Substitutions in a nanobody designed against a TIGR00156 family protein

The target is a TIGR00156 family protein from Pseudomonadota: MTTRRNFLIMSALAFAASPALAQFTGPSEQGAQSSVQDALDARIGAYMTLEGYITHHLREDYYRFTDGMNEIRVEIPQNVFAGRPIGPNDRVRLRVEVDRGLIGRYLWVEALEIL

The starting nanobody, numbered sequentially like the target, is: EVQLVESGGGLVQPGGSLRLSCAASGRSISIYDMYWYRQAPGKGRELVAGIEHNGYLVYADSVKGRFTISRDNAKNTLYLQMNSLRPEDTAVYYCAARLTRRLLRLLGITGDGYYWGQGTLVTVSS

Folding the sequences together gives this model.
Amino acid sequence: MTTRRNFLIMSALAFAASPALAQFTGPSEQGAQSSVQDALDARIGAYMTLEGYITHHLREDYYRFTDGMNEIRVEIPQNVFAGRPIGPNDRVRLRVEVDRGLIGRYLWVEALEIL
Amino acid sequence: EVQLVESGGGLVQPGGSLRLSCAASGRSISIYDMYWYRQAPGKGRELVAGIEHNGYLVYADSVKGRFTISRDNAKNTLYLQMNSLRPEDTAVYYCAARLTRRLLRLLGITGDGYYWGQGTLVTVSS
Repeated sequence: MTTRRNFLIMSALAFAASPALAQFTGPSEQGAQSSVQDALDARIGAYMTLEGYITHHLREDYYRFTDGMNEIRVEIPQNVFAGRPIGPNDRVRLRVEVDRGLIGRYLWVEALEIL
Repeated sequence: EVQLVESGGGLVQPGGSLRLSCAASGRSISIYDMYWYRQAPGKGRELVAGIEHNGYLVYADSVKGRFTISRDNAKNTLYLQMNSLRPEDTAVYYCAARLTRRLLRLLGITGDGYYWGQGTLVTVSS
């Protein structure tokens, strides 16, 4: 099991313990990651988790983010960086809320994890 | 809630200039995305220019290089400087403000977070 699957398994203890409710061992949406395409298609106000790279500072608190297939504008408040140096080669996981600007969607970043 | 009042419209000759103002009250405009829209007779409302809460600027292609949006947070006022006016710029111009989804949640406001002024008429005579 990878680190992500170990995280999910940590939430779901041994299958043999209980019949119906006790331990769901199937996939968990808490660990599910969305694509940038999913963010481009989502309703305004949707929350999701993305993995990829912050490639460019655009302007103000806006940055460009890619998952390797697509890119999207993200807004990252300085307190979310939390003083950590993050460059374009650092893989990150973002917890985001989908919002819109004048020229399309952007993602407001509420949490950032360096992977 | 924010209240918006536009002013500065009027009759002007082609090639002339006008400066529109949008005076805001109730809340500081610094937390809003701010917009100018226009509506020509018999047409839908279209975006002219915007300044997002973080300072990001957008212009419609038809006005780039002729119009400049700005805001003065100390005066709580949004501006649209319109130069090189053309007959096709004739419209009612509306000021609008929007709260982001995050701020709507934080402030406990229901609804879509859009606020509109009454409009100001700009006529560019041919």

All structures and binding outcomes here are computed predictions rather than measurements.

1. Once G55→R and R98→Q are introduced, predicted binding weakens greatly relative to the starting design, the first incumbent. Binder R98 had formed a salt bridge with target D99, while binder G55 only grazed target E60. The variant cannot be placed reliably on the target, and the effects of the two substitutions cannot be separated.

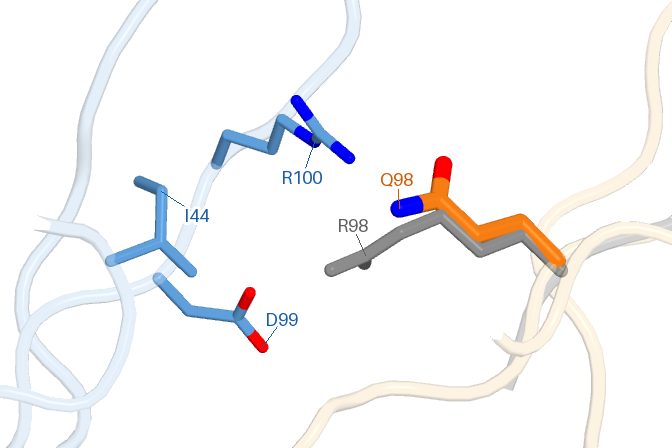
R98→Q is laid onto the earlier pose, with the old side chain gray, the new one orange, and target I44, D99 and R100 blue. Each close-up shows one of several predicted models, with close polar atoms joined by dashes; a bond that most other predictions lack is treated as absent in the text.

2. With R101→H and R102→M on the binder, predicted affinity decreases relative to the incumbent. In the binder's CDR3 loop, R101 had rested against target I44 and D99, its backbone hydrogen-bonded to the latter, and R102 had lain against target W108. No dependable pose emerges, perhaps because removing two positive charges suits this acidic patch poorly.

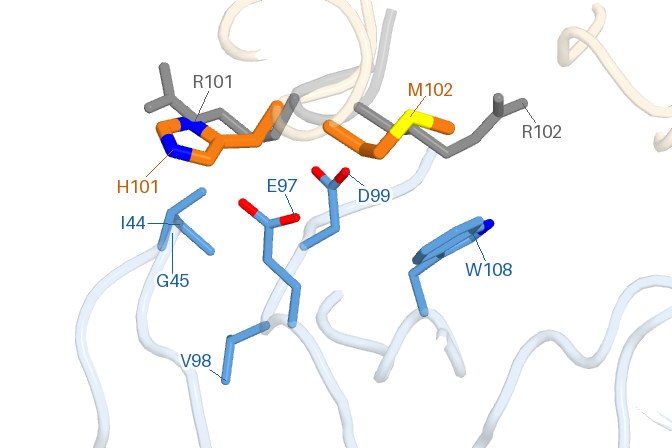
R101→H and R102→M are shown with target I44, D99 and W108.

3. In silico, the affinity of the E52→M, T100→S design falls far below the incumbent's. Binder E52, in CDR2, had made a salt bridge with target R73 and hydrogen bonds to target Y62 and the L102 backbone, whereas binder T100 hardly reached the target. Methionine cannot reproduce those polar contacts, which may explain why no clear binding mode is found.

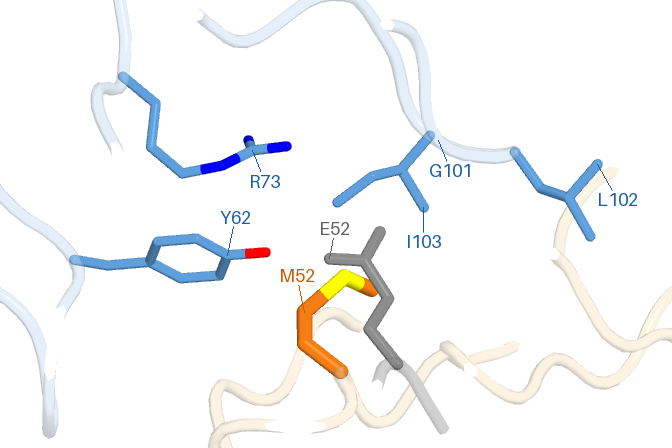
E52→M is shown with target Y62, R73 and L102.

4. Together, E52→S, G55→E and R101→T appear to leave predicted binding about the same, and the incumbent stays. Binder S52 keeps only the packing against target L102, and binder E55 finds no steady partner. Binder T101 hydrogen-bonds to target D99 through both backbone and side chain, while binder R102 gains a salt bridge with target E75. These gains may offset the polar contacts lost across CDR2.

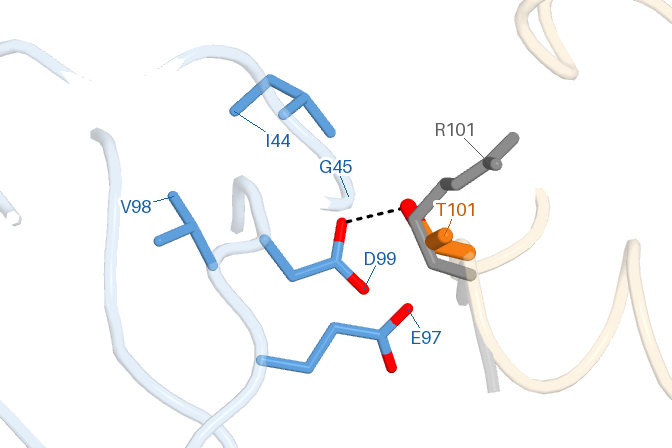
R101→T is shown with target I44, E97 and D99.

5. Once V58→H and R105→M are introduced, the modelled interaction weakens. Binder V58 had sat against the hydrophobic target residues L102 and I103, and binder R105 had hydrogen-bonded to target Y47 and paired with target E97. The new pose is uncertain, but either substitution plausibly mismatches its surroundings, one adding polarity and the other removing charge.

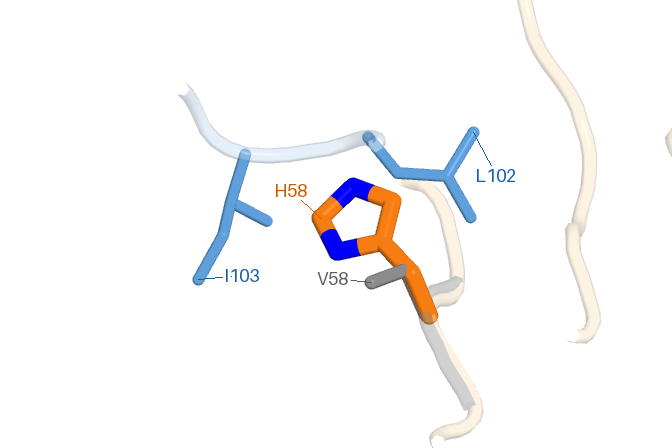
V58→H is laid onto the earlier pose beside target L102 and I103.

6. With Y56→F and R101→A on the binder, predicted affinity increases, and this design becomes the incumbent. Binder F56, in CDR2, keeps the tyrosine's contacts with target Y62 and I103 and adds target R59. Binder A101 gives up target I44 but retains the backbone hydrogen bond to D99, which needs no long side chain. Added packing, including binder R105 against target Y47, may outweigh the loss of binder E52's salt bridge.

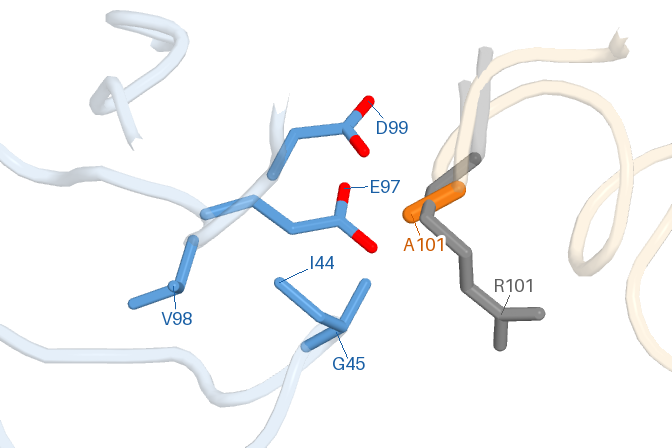
R101→A is shown with target I44, E97 and D99.

7. In silico, the affinity of the D33→T, A101→R, Y114→D design improves over the incumbent's, and all three substitutions are carried forward. Binder T33, in CDR1, now meets target L102, and the restored binder R101 regains target I44. Binder D114, in CDR3, forms a salt bridge with target R100, which the tyrosine only brushed. Elsewhere, binder E52 recovers its bridge to target R73, while binder R98 loses its bridge to target D99. No single substitution can take the credit.

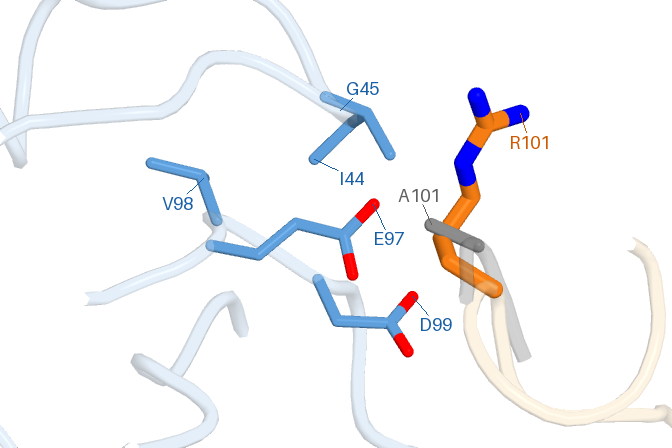
A101→R is shown with target I44, E97 and D99.

8. H53→F with R101→Y appears to impair predicted binding severely. Binder H53 had hydrogen-bonded to target E75, but phenylalanine has no side-chain donor and makes no lasting contact. Binder Y101 keeps the backbone bond to target D99 and lies against target I44, G45 and E97, so position 53 is the likelier cause.

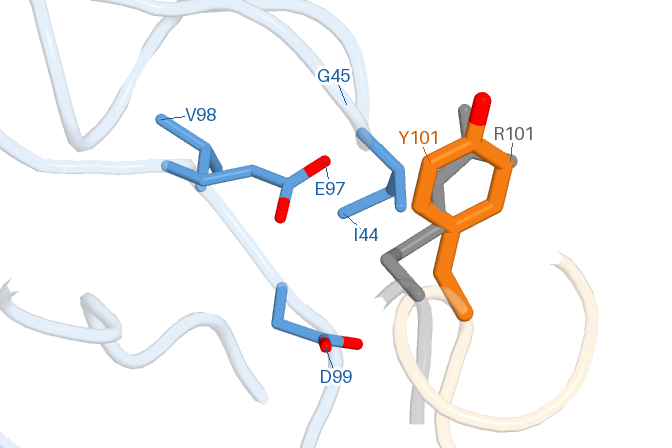
R101→Y is shown with target I44, G45, E97 and D99.

9. Once R98→N and R101→A are introduced, the computed interaction weakens sharply, leaving no trustworthy pose. Binder R98 had packed against target R100 despite their like charges, and binder R101 against target I44 and D99. Alanine at 101 is tolerated in design 6, so suspicion falls on the loss of R98, a change shared with design 1.

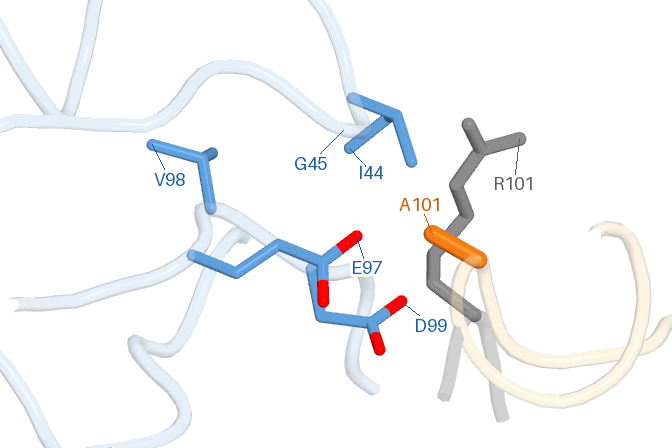
R101→A is shown beside target I44, V98 and D99.

10. With F56→Y, R105→E and D114→Y on the binder, predicted affinity drops far below the incumbent's, and the placement is unreliable. Both tyrosines restore starting residues, although the one at 114 forfeits the salt bridge with target R100. Glutamate at 105 would face target E97, formerly the arginine's partner, making charge repulsion a plausible contributor.

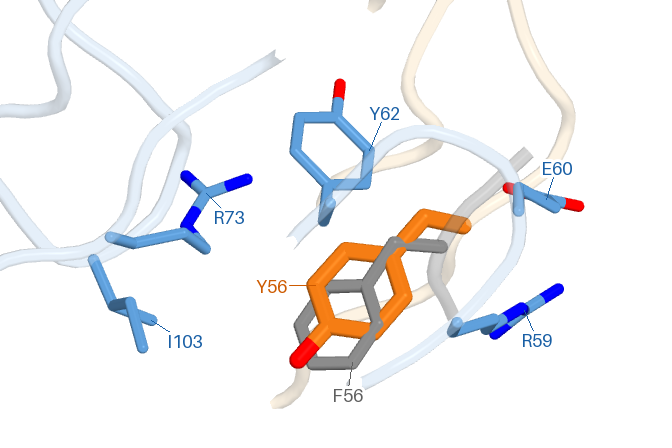
F56→Y is shown with target R59, Y62 and I103.

11. In silico, the affinity of the T100→F, R101→N design declines relative to the incumbent. Binder F100, like the threonine, only skims target D99 and Y106. Binder N101 keeps target I44 and the backbone bond to D99, and adds a hydrogen bond to target E97. Binder L47 loses target L102, but binder R102 gains a salt bridge with target E75, so the contacts do not clearly explain the decline.

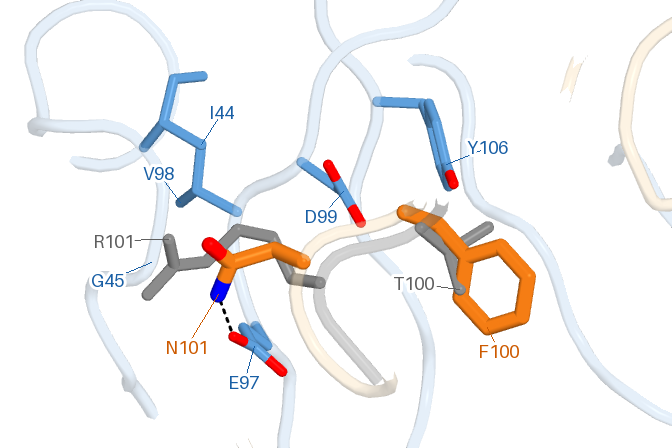
T100→F and R101→N are shown with target I44, E97, D99 and Y106.

12. N54→Y, T100→V and R102→A appear to impair modelled binding greatly. Binder N54 had touched target E60 and Y62 and hydrogen-bonded to target E75, while binder T100 made little contact. Tyrosine may crowd the asparagine's site, and alanine is probably too short to replace arginine against target W108, but there is no settled pose to confirm either idea.

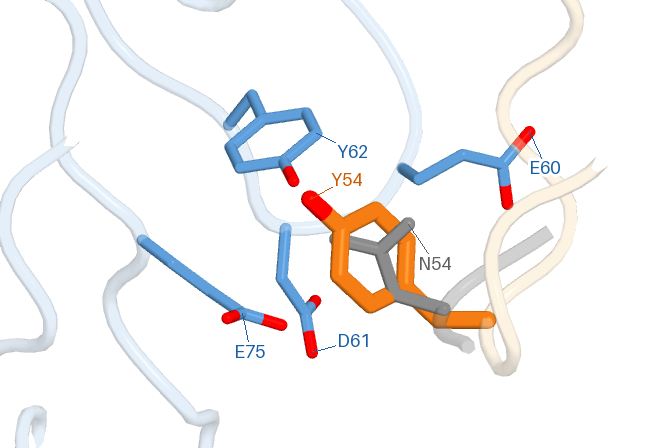
N54→Y is laid onto the earlier pose beside target E60, Y62 and E75.

13. Once E52→Y and F56→I are introduced, the predicted interaction becomes much weaker. Binder Y52 keeps its contacts with target L102 but loses Y62 and R73, while binder I56 trades target I103 for E60. Binder H53 and N54 both lose their hydrogen bonds to target E75, suggesting that the substitutions disturb how CDR2 sits.

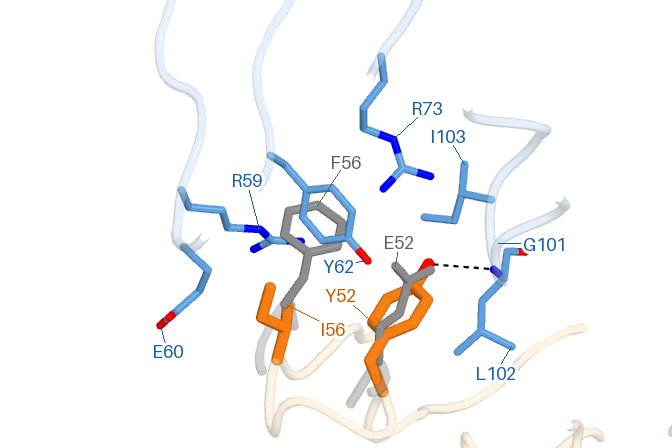
E52→Y and F56→I are shown with target R59, Y62, R73 and L102.

14. With E52→M, R101→N and R105→L on the binder, expected affinity decreases steeply, and no convincing complex is modelled. Hydrophobic side chains replace the binder's salt-bridge partners for target R73 and E97, and position 101 is shortened beside target I44 and D99. Losing polar contacts in two loops at once may account for the result.

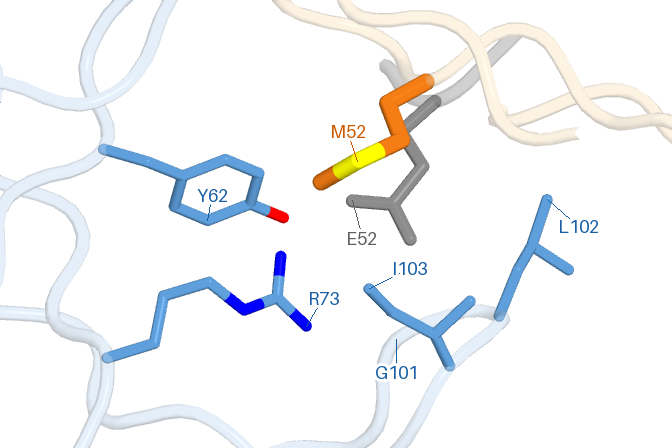
E52→M is laid onto the earlier pose beside target Y62, R73 and L102.

15. In silico, the affinity of the Y32→V, F56→N design improves, and it becomes the incumbent. Binder position 32 has no stable target contact before or after. Binder N56 keeps target Y62 but gives up R59 and I103, while binder H53 gains packing against target Y106. The contacts do not readily explain the improvement, though an aromatic ring at 56 is evidently dispensable.

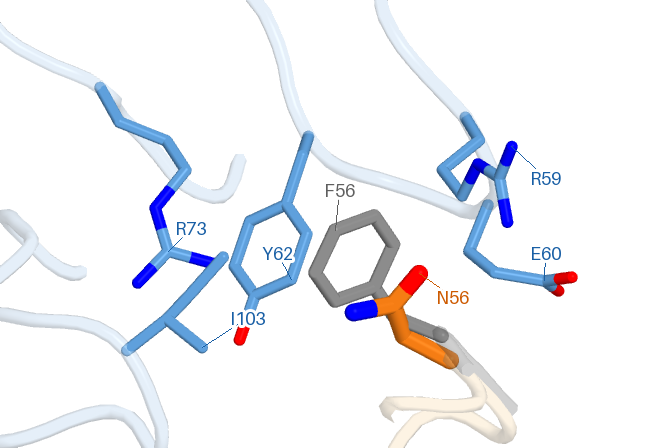
F56→N is shown with target R59, Y62 and I103.

16. E52→D, T100→P and R101→N appear to impair predicted binding severely. Binder D52 keeps only its packing against target L102, binder P100 remains peripheral, and binder N101 holds target D99 but not I44 or E97. The pose shifts, and although new hydrogen bonds form elsewhere, binder H53 loses target E75 and Y106. Aspartate's shorter reach or proline's constraint on the loop could contribute.

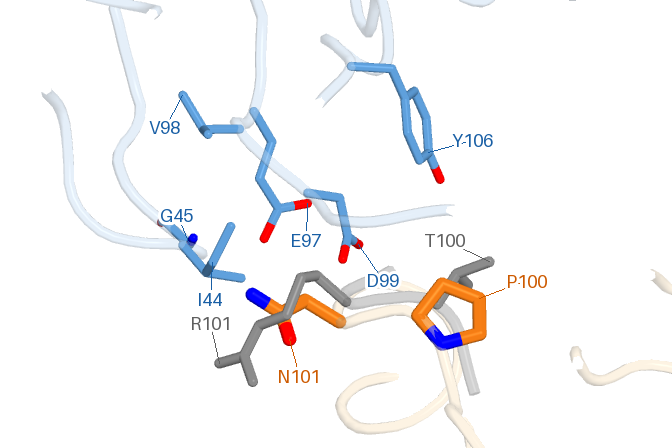
T100→P and R101→N are shown with target I44, E97, D99 and Y106.

The best design overall is design 15, which carries Y32→V, D33→T, Y56→N and Y114→D relative to the start and is predicted to bind far better, with a confidently modelled interface: EVQLVESGGGLVQPGGSLRLSCAASGRSISIVTMYWYRQAPGKGRELVAGIEHNGNLVYADSVKGRFTISRDNAKNTLYLQMNSLRPEDTAVYYCAARLTRRLLRLLGITGDGDYWGQGTLVTVSS

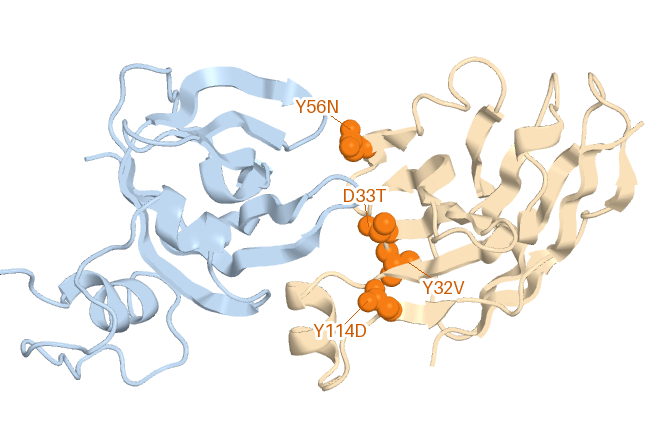
The whole final complex shows the target in pale blue, the binder in pale orange, and side chains that differ from the start as orange spheres.

The predictions favor a binder that surrounds target L102 with uncharged packing residues, here T33, Y35, L47 and V58. Beside them, they favor a polar CDR2, with binder E52 engaging target Y62 and R73, and binder H53 and N54 hydrogen-bonding to target E75. In CDR3 they favor complementary charges, binder R105 facing target E97 and binder D114 facing target R100, along with arginines at 98 and 102 that pack against target R100 and W108, respectively.

Binder positions 56 and 101 are more permissive. Phenylalanine and asparagine at 56 both occur in improved designs, as do alanine and arginine at 101, where the backbone supplies the bond to target D99.

The predictions disfavor designs that replace binder R98, R102 or R105, or put phenylalanine at 53 or tyrosine at 54. They also disfavor those with methionine, tyrosine or aspartate at 52, although serine is tolerated there in one combination. Because every design changes several residues, these preferences for single positions remain inferences.